Editing a minibinder against an HPt domain from Arenivirga flava

The binder covered a mostly helical surface on an HPt domain-containing protein from Arenivirga flava. Nonpolar side chains lay near the middle of this surface, with charged and polar ones around them.

Target sequence: MIAYLPMGTDGLVDTAVLDKLSREIDVSGAQTARFVQRFISLWPTRRDAIRSTVEVRDRQRAIEAALSLKTTAEMLGAMPLYELSQSIEQSVRAGDWDGALRRLGDVEELGPRTNAVLADWAGGRL

Starting binder, 66 residues: MKEEDLKKFIKKAENSFEKRLLEKLLEYYQNGGTPPSLEEVQKAAEKLSKKQQRKVLFAYLLVFFN

Predicted starting complex, target first:
Amino acid sequence: MIAYLPMGTDGLVDTAVLDKLSREIDVSGAQTARFVQRFISLWPTRRDAIRSTVEVRDRQRAIEAALSLKTTAEMLGAMPLYELSQSIEQSVRAGDWDGALRRLGDVEELGPRTNAVLADWAGGRL
Amino acid sequence: MKEEDLKKFIKKAENSFEKRLLEKLLEYYQNGGTPPSLEEVQKAAEKLSKKQQRKVLFAYLLVFFN
Repeated sequence: MIAYLPMGTDGLVDTAVLDKLSREIDVSGAQTARFVQRFISLWPTRRDAIRSTVEVRDRQRAIEAALSLKTTAEMLGAMPLYELSQSIEQSVRAGDWDGALRRLGDVEELGPRTNAVLADWAGGRL
Repeated sequence: MKEEDLKKFIKKAENSFEKRLLEKLLEYYQNGGTPPSLEEVQKAAEKLSKKQQRKVLFAYLLVFFN
């Protein structure tokens, strides 16, 4: 899966996961929609944090940034983004900075495409 | 909003362990100190059911990672 990026917006978000999230964790639809909107609006911050921490080889902050993106992506059903961020996390934990660097471009490209699907899903819920 | 969201999570906690974790998150928010890292929260929540772990992580991410 890691070597495969979905074309366009197909498969970027499993919307069944999003549709069920409120019930699965006992939160309101409004809380779920706010969670999605915050992810969308803060993507540039996440992108910059992952890149900057990996570039300076700050292990702890790079792990935190990648882990946060991985965990959030999983909750949203954004599985390709989850898999890329997991790969970065694993590379950083192993001291494989070149592996982490090689994946940054893919994450940065996938983020806006993922956000487009999330924004479409959230559009009538805010 | 963030404080009210945390209080709702605390009110809906399924057991005392989940409640105590969420109450600690609320303390961090109210006091303005450095919150725990995500990895620390994940480790603290390890004993909870998977649903409870997701609830705690969702609350943490909603409030602190933004």

All structures, and every gain, loss or tie described here, came from computation rather than measurement.

At the start, the binder's fourth helix laid F58, L61 and L62 against target F35, while its R54 formed a salt bridge with target E24. Its third helix met target E64, L67, S68 and T71, and its first helix reached target V27, Q31 and R34. Each trial edited the running best, initially this design, and edited positions always refer to the binder.

Trial 1 changed D to F at position 5 and K to S at position 51. Relative to the running best, the pair seemed in the model to disfavor complex formation. D5, in the first helix, had made a hydrogen bond to target Q31 and a salt bridge with target R34. Phenylalanine could make neither and simply rested against Q31. Position 51 had little contact before or after, so the lost polar bonds were the likelier cause.

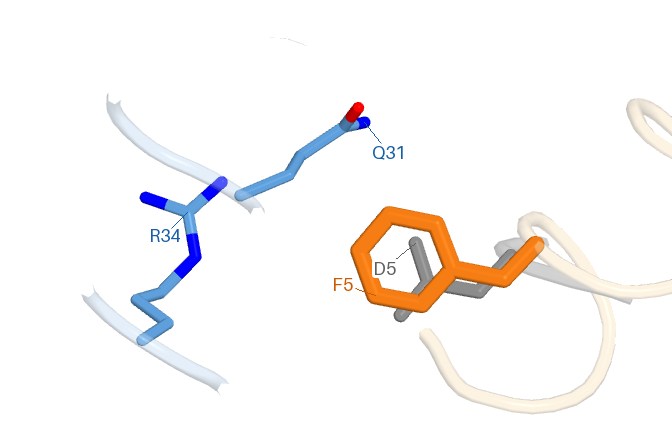
D to F at position 5 beside target Q31 and R34, with the old side chain gray, the new one orange and target residues blue. In every panel, a dashed line is a polar contact in that particular model; the text counts only contacts that most of the models share.

Trial 2 changed S to T at position 37 and L to M at position 62. So edited, the binder was predicted to bind more strongly. Loop residue 37 only grazed target E64 in either form. M62 kept the contact with target F35 but lost those leucine had made with target R38. Flexible methionine may have fitted the aromatic ring better, though the contacts did not explain the gain. Both edits were carried forward.

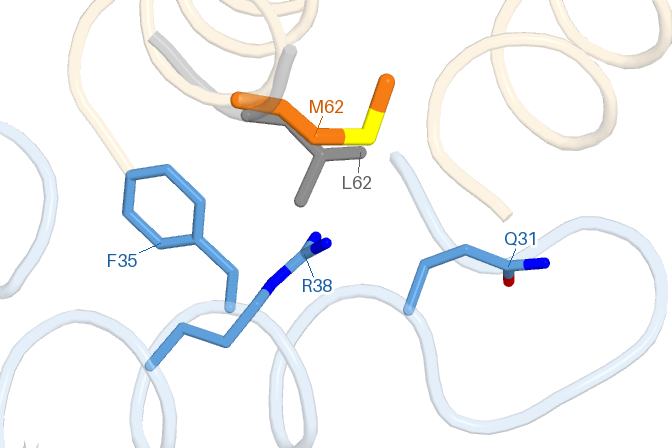
L to M at position 62, with target Q31, F35 and R38.

Trial 3 changed K to R at position 8 and R to F at position 54. Checked in silico, this looked like a downgrade. K8 had touched target V27 and hydrogen-bonded to target S28, whereas arginine found no lasting partner. F54 exchanged the salt bridge with target E24 for nonpolar contact with target I25 and M75, which apparently did not make up for the combined losses.

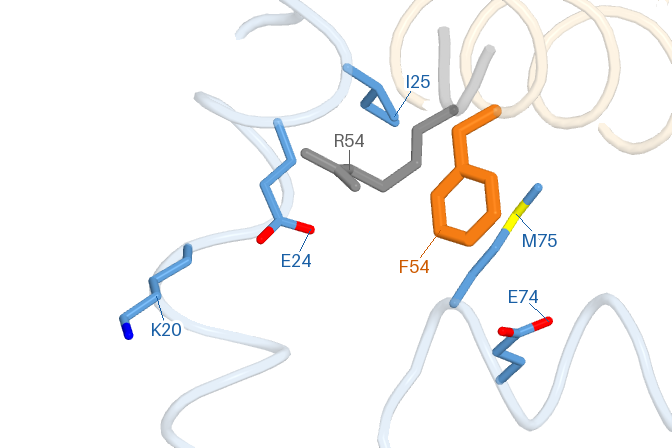
R to F at position 54, with target K20, E24, I25 and M75.

Trial 4 changed T to N at position 37, L to H at position 38 and K to A at position 51. Engineered into the running best, these edits greatly loosened predicted binding. N37 lay against target E64, and A51 lost contact with target E24. H38 gained hydrogen bonds to target E64 and S68 but gave up leucine's contact with target T71. Elsewhere, binder M62 and F65 lost contacts and the D5 salt bridge broke, suggesting that the new polar bonds came with a poorer overall fit.

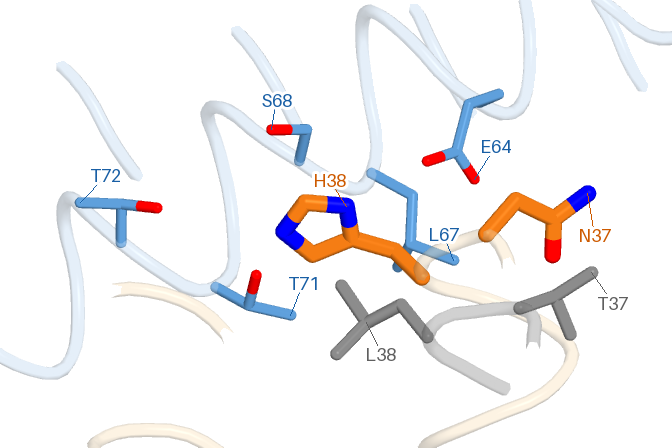
L to H at position 38 and T to N at position 37, with target E64, L67, S68 and T71.

Trial 5 changed M to Q at position 1 and K to Y at position 51. The pair seemed to leave modelled complex formation about the same. Q1 reached target R34, and Y51 added a hydrogen bond to the backbone of target E24. Such bonds at the rim compete with water, which may explain why they brought no clear benefit. Neither edit was kept.

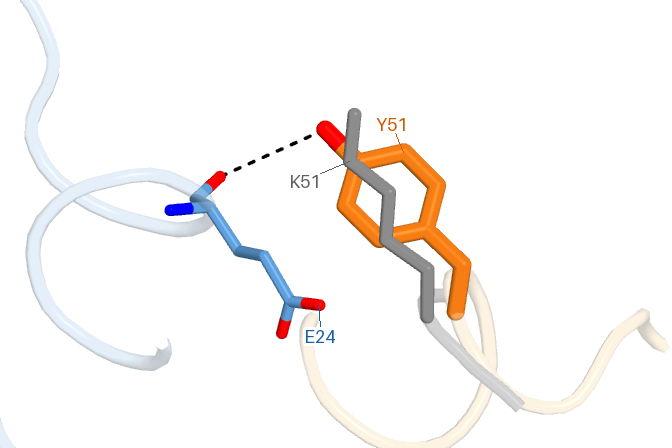
K to Y at position 51, with target E24.

Trial 6 changed K to E at position 8 and R to Q at position 54. This binder was expected to bind about as strongly as the running best, which stayed in place. E8 lost the contacts with target V27 and S28. Q54 gave up the salt bridge with target E24, but it touched target I25 and removed a positive charge near target K20. The bridge was therefore dispensable in this setting, perhaps because relieved repulsion and new contacts elsewhere offset it.

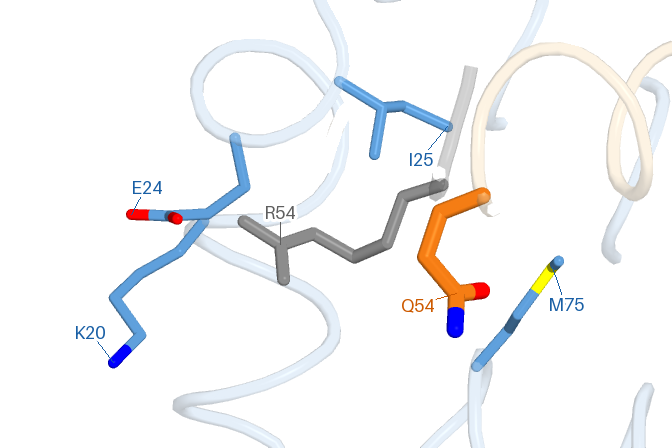
R to Q at position 54, with target K20, E24 and I25.

Trial 7 changed L to G at position 61 and N to D at position 66. The computed result was a large downgrade. L61 had nestled among target F35, T72 and M75. Glycine has no side chain to fill that space and also tends to destabilize a helix. At the binder's tail, D66 lost asparagine's hydrogen bond to the backbone of target F35 and its contact with target R38. Either edit could have contributed.

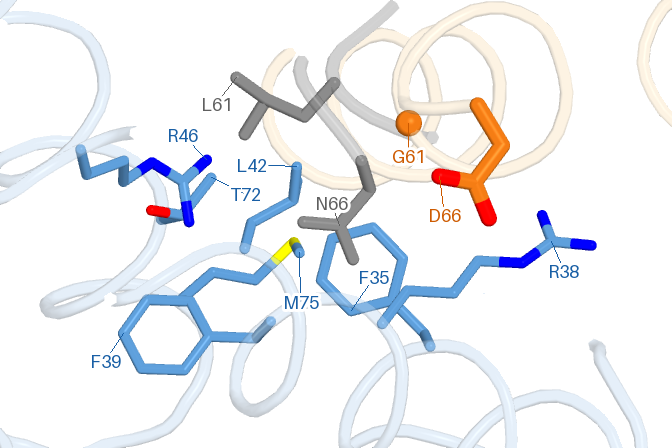
L to G at position 61 and N to D at position 66, with target F35, R38, T72 and M75.

Trial 8 changed K to F at position 51 and K to D at position 55. Together, the edits loosened binding in the prediction. The lysines had leaned against target E24 and I25, respectively, and their replacements hardly reached those residues. Aspartate lacks lysine's long nonpolar stem and brought negative charge near an acidic part of the target, both plausible costs.

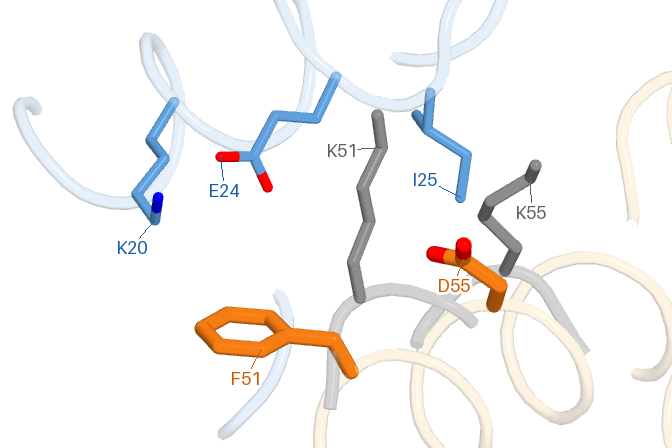
K to F at position 51 and K to D at position 55, with target E24 and I25.

Trial 9 changed K to F at position 55 and N to Q at position 66. Relative to the running best, these edits were predicted to disfavor the complex. F55 still met target I25. The longer Q66, however, shifted to target R46, leaving F35 and R38 and losing the backbone hydrogen bond. Binder F65 also left target S68, so a displaced tail was a possible explanation.

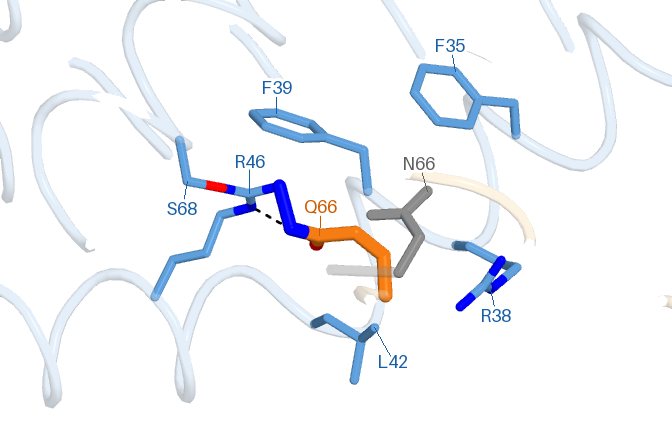
N to Q at position 66, with target F35, R38 and R46.

Trial 10 changed K to F at position 12 and R to D at position 54. With these edits, the binder was predicted to bind much less strongly. F12 made fuller contact with target V27, but D54 lost the salt bridge and only skimmed target I25 and M75. Since neutral glutamine had been tolerated here, the likely problem was a negative charge near target E24, with little nonpolar contact to compensate.

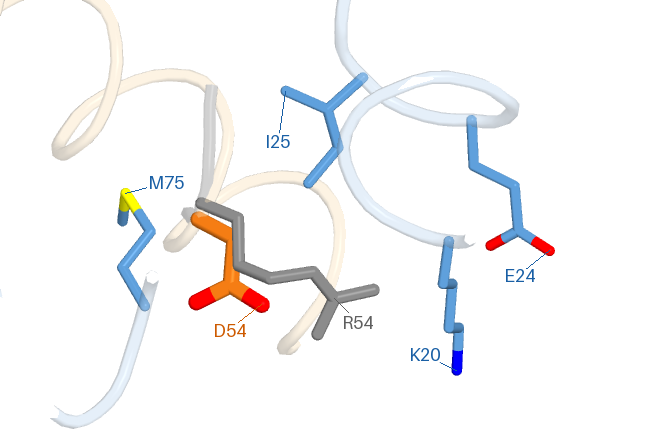
R to D at position 54, with target K20, E24, I25 and M75.

Trial 11 changed F to A at position 9 and L to V at position 38. In silico, the pair looked like a step down. F9 had covered target I25, V27 and Q31, which alanine was too short to reach. V38 retained leucine's partners and added contact with target E64, including a backbone hydrogen bond. The missing aromatic ring thus seemed the more probable cause.

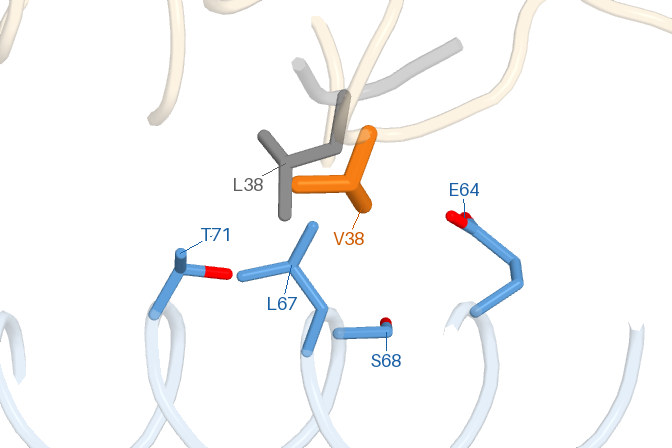
L to V at position 38, with target E64, L67, S68 and T71.

Trial 12 changed F to N at position 58 and N to M at position 66. These edits sharply weakened predicted binding, and the variant could not be placed reliably on the target. Its new contacts were therefore unknown. F58 had sat among target L21, I25, T32, F35 and M75, a largely nonpolar patch that a small amide would probably fill poorly. Methionine also lacked the amide of N66.

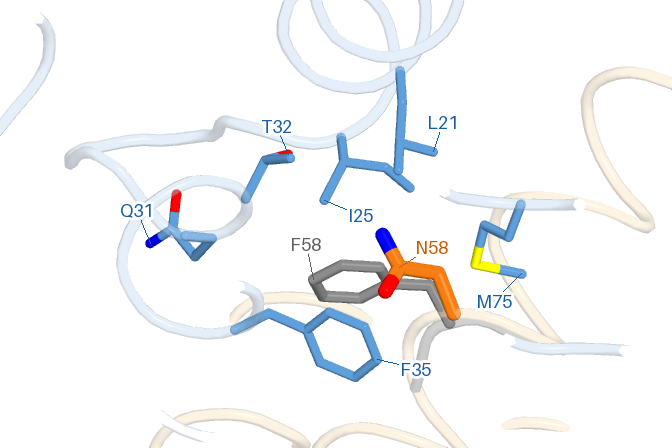
F to N at position 58, overlaid on the earlier design's pose, with target L21, I25, F35 and M75.

Trial 13 changed L to I at position 38 and Q to H at position 42. The pair seemed to favor complex formation in the model. I38 kept contact with target L67, S68 and T71, and added contact and a backbone hydrogen bond with target E64, as valine had. Where glutamine had only brushed target L67 and T71, H42 lay against both and hydrogen-bonded to T71. The two edits probably seated the third helix more snugly, and both joined the running best.

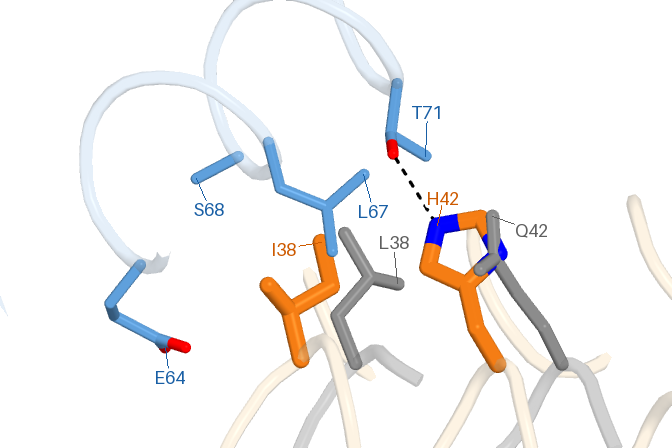
L to I at position 38 and Q to H at position 42, with target E64, L67, S68 and T71.

Trial 14 changed F to Y at position 58 and Y to R at position 60. The edited binder was expected to bind less strongly. Y58 retained target I25, V27 and F35 but lost M75, and binder L61 lost target T72. Position 60 gave up only a faint contact with target E64. The added hydroxyl at position 58 may have been awkward to bury in nonpolar surroundings.

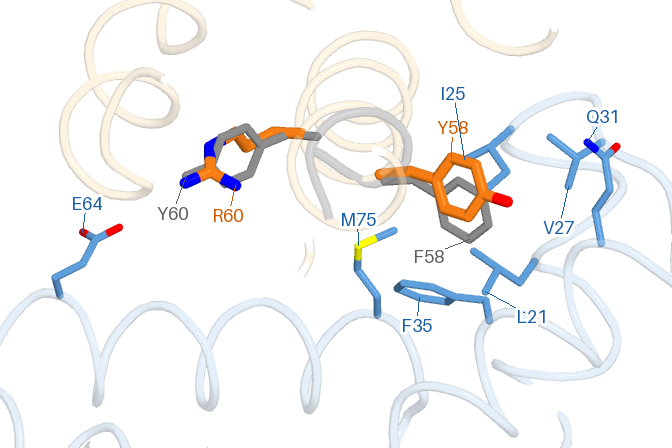
F to Y at position 58 and Y to R at position 60, with target I25, F35, E64 and M75.

Trial 15 changed R to L at position 54, F to L at position 58 and L to F at position 61. Computationally, this looked like a downgrade. L54 traded the salt bridge for contact with target L21 and M75. L58 lost target V27, while the larger F61 gained target T71 as binder I38 lost it. All the new side chains were hydrophobic, which suggested that shape, or the lost charge, mattered beyond oiliness alone.

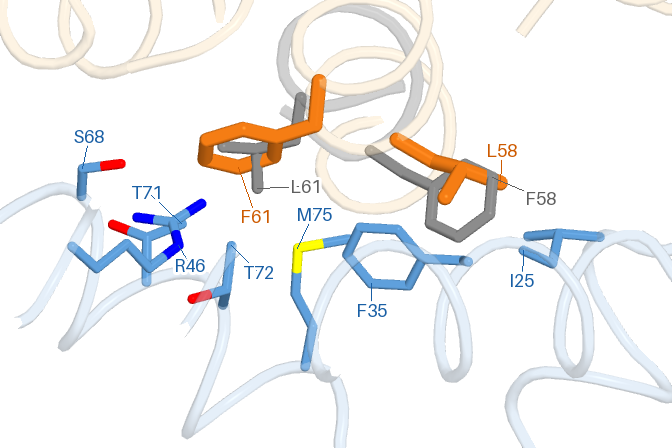
L to F at position 61 and F to L at position 58, with target I25, F35, T71 and M75.

Trial 16 changed K to R at position 55 and F to D at position 58. Introduced into the running best, the pair greatly loosened modelled binding and left no trustworthy arrangement of the complex. Arginine preserved the charge and long stem of the lysine beside target I25. Aspartate replaced the ring that had met target I25, V27, F35 and M75 with a charge that is costly to bury, making it the stronger suspect.

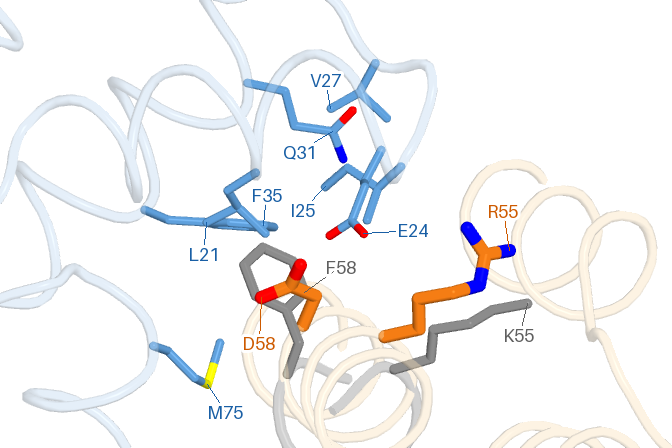
F to D at position 58 and K to R at position 55, with target E24, I25, F35 and M75.

Trial 17 changed T to K at position 37, E to L at position 39 and K to I at position 55. Predicted complex formation was essentially unaffected, and the edits were not kept. K37 still met target E64, and I55 still met target I25. L39 lost the salt bridge with target R93 but stayed against target L67, suggesting that this bridge, too, was replaceable.

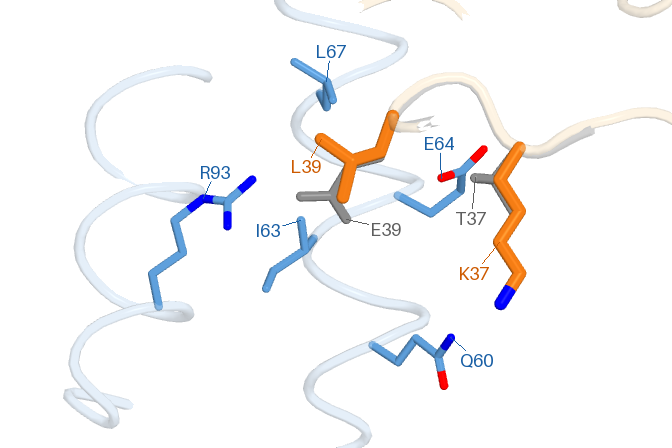
E to L at position 39 and T to K at position 37, with target E64, L67 and R93.

Trial 18 changed K to R at position 12, K to M at position 55 and L to A at position 61. This binder was predicted to hold the target less strongly. R12 lost lysine's hydrogen bond to the backbone of target D26, while M55 preserved contact with target I25. A61 reached target F35 but no longer T72 or M75. As with glycine, a small residue here probably left the interface underfilled.

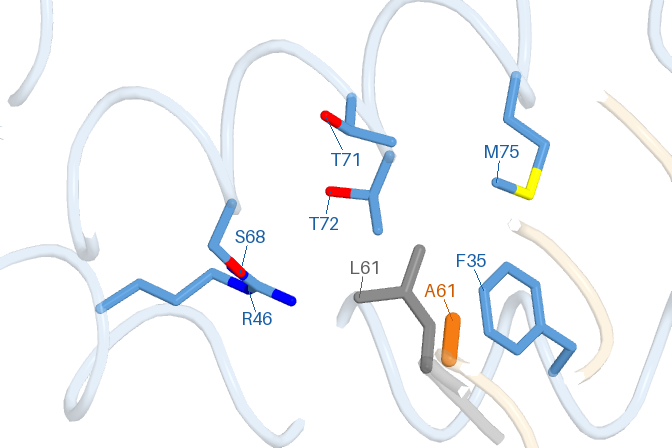
L to A at position 61, with target F35, T72 and M75.

Trial 19 changed K to R at position 55, F to V at position 64 and F to I at position 65. Checked in silico, the set looked like an upgrade and was kept. R55 maintained contact with target I25, and binder position 64 had no lasting target contact in either form. F65 had rested on target S68, whereas I65 only grazed target L42, R46 and S68. The contacts did not account for the gain, but the tolerance of R55 supported blaming aspartate in trial 16.

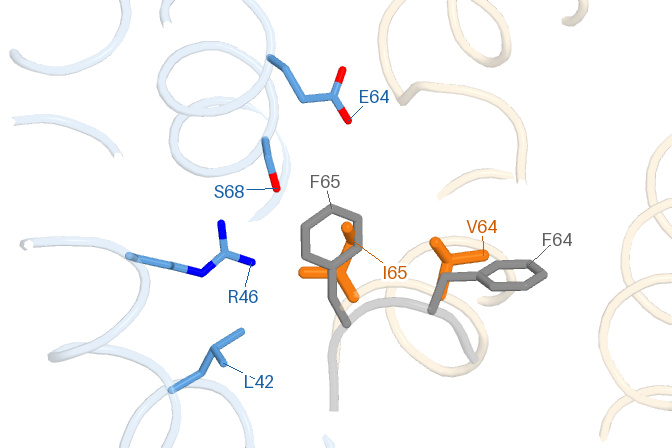
F to I at position 65 and F to V at position 64, with target L42, R46, E64 and S68.

The design from trial 19 was the best overall, with a confidently modelled interface and a far better predicted outcome than the start. It carried T37, I38, H42, R55, M62, V64 and I65 from trials 2, 13 and 19.

Final binder: MKEEDLKKFIKKAENSFEKRLLEKLLEYYQNGGTPPTIEEVHKAAEKLSKKQQRRVLFAYLMVVIN

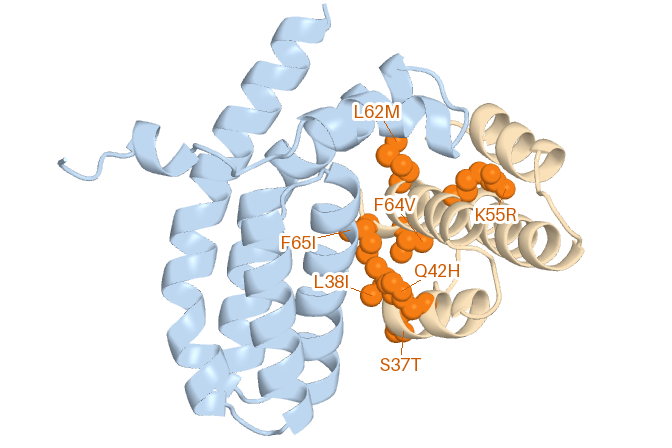
The final complex, with the target pale blue, the binder pale orange and side chains that differ from the start shown as orange spheres.

Because edits always came in groups, preferences at single positions remained inferences. The predictions favored a well-fitted nonpolar center on the binder's fourth helix: phenylalanine at 58 against target I25, F35 and M75, leucine at 61 against target F35, T72 and M75, and methionine at 62 beside target F35. On the third helix, they favored isoleucine at 38 with histidine at 42, covering target E64, L67, S68 and T71. They also favored retaining binder F9 near target V27, D5 near target Q31 and N66 near target R38.

The rim was more forgiving, accepting arginine or glutamine at binder position 54 and lysine, arginine or isoleucine at 55. The predictions argued against aspartate at either position near target E24, small residues at 61, and polar or charged replacements at 58. Extra hydrogen bonds did not by themselves improve predicted binding, and the most favored designs kept the nonpolar center filled.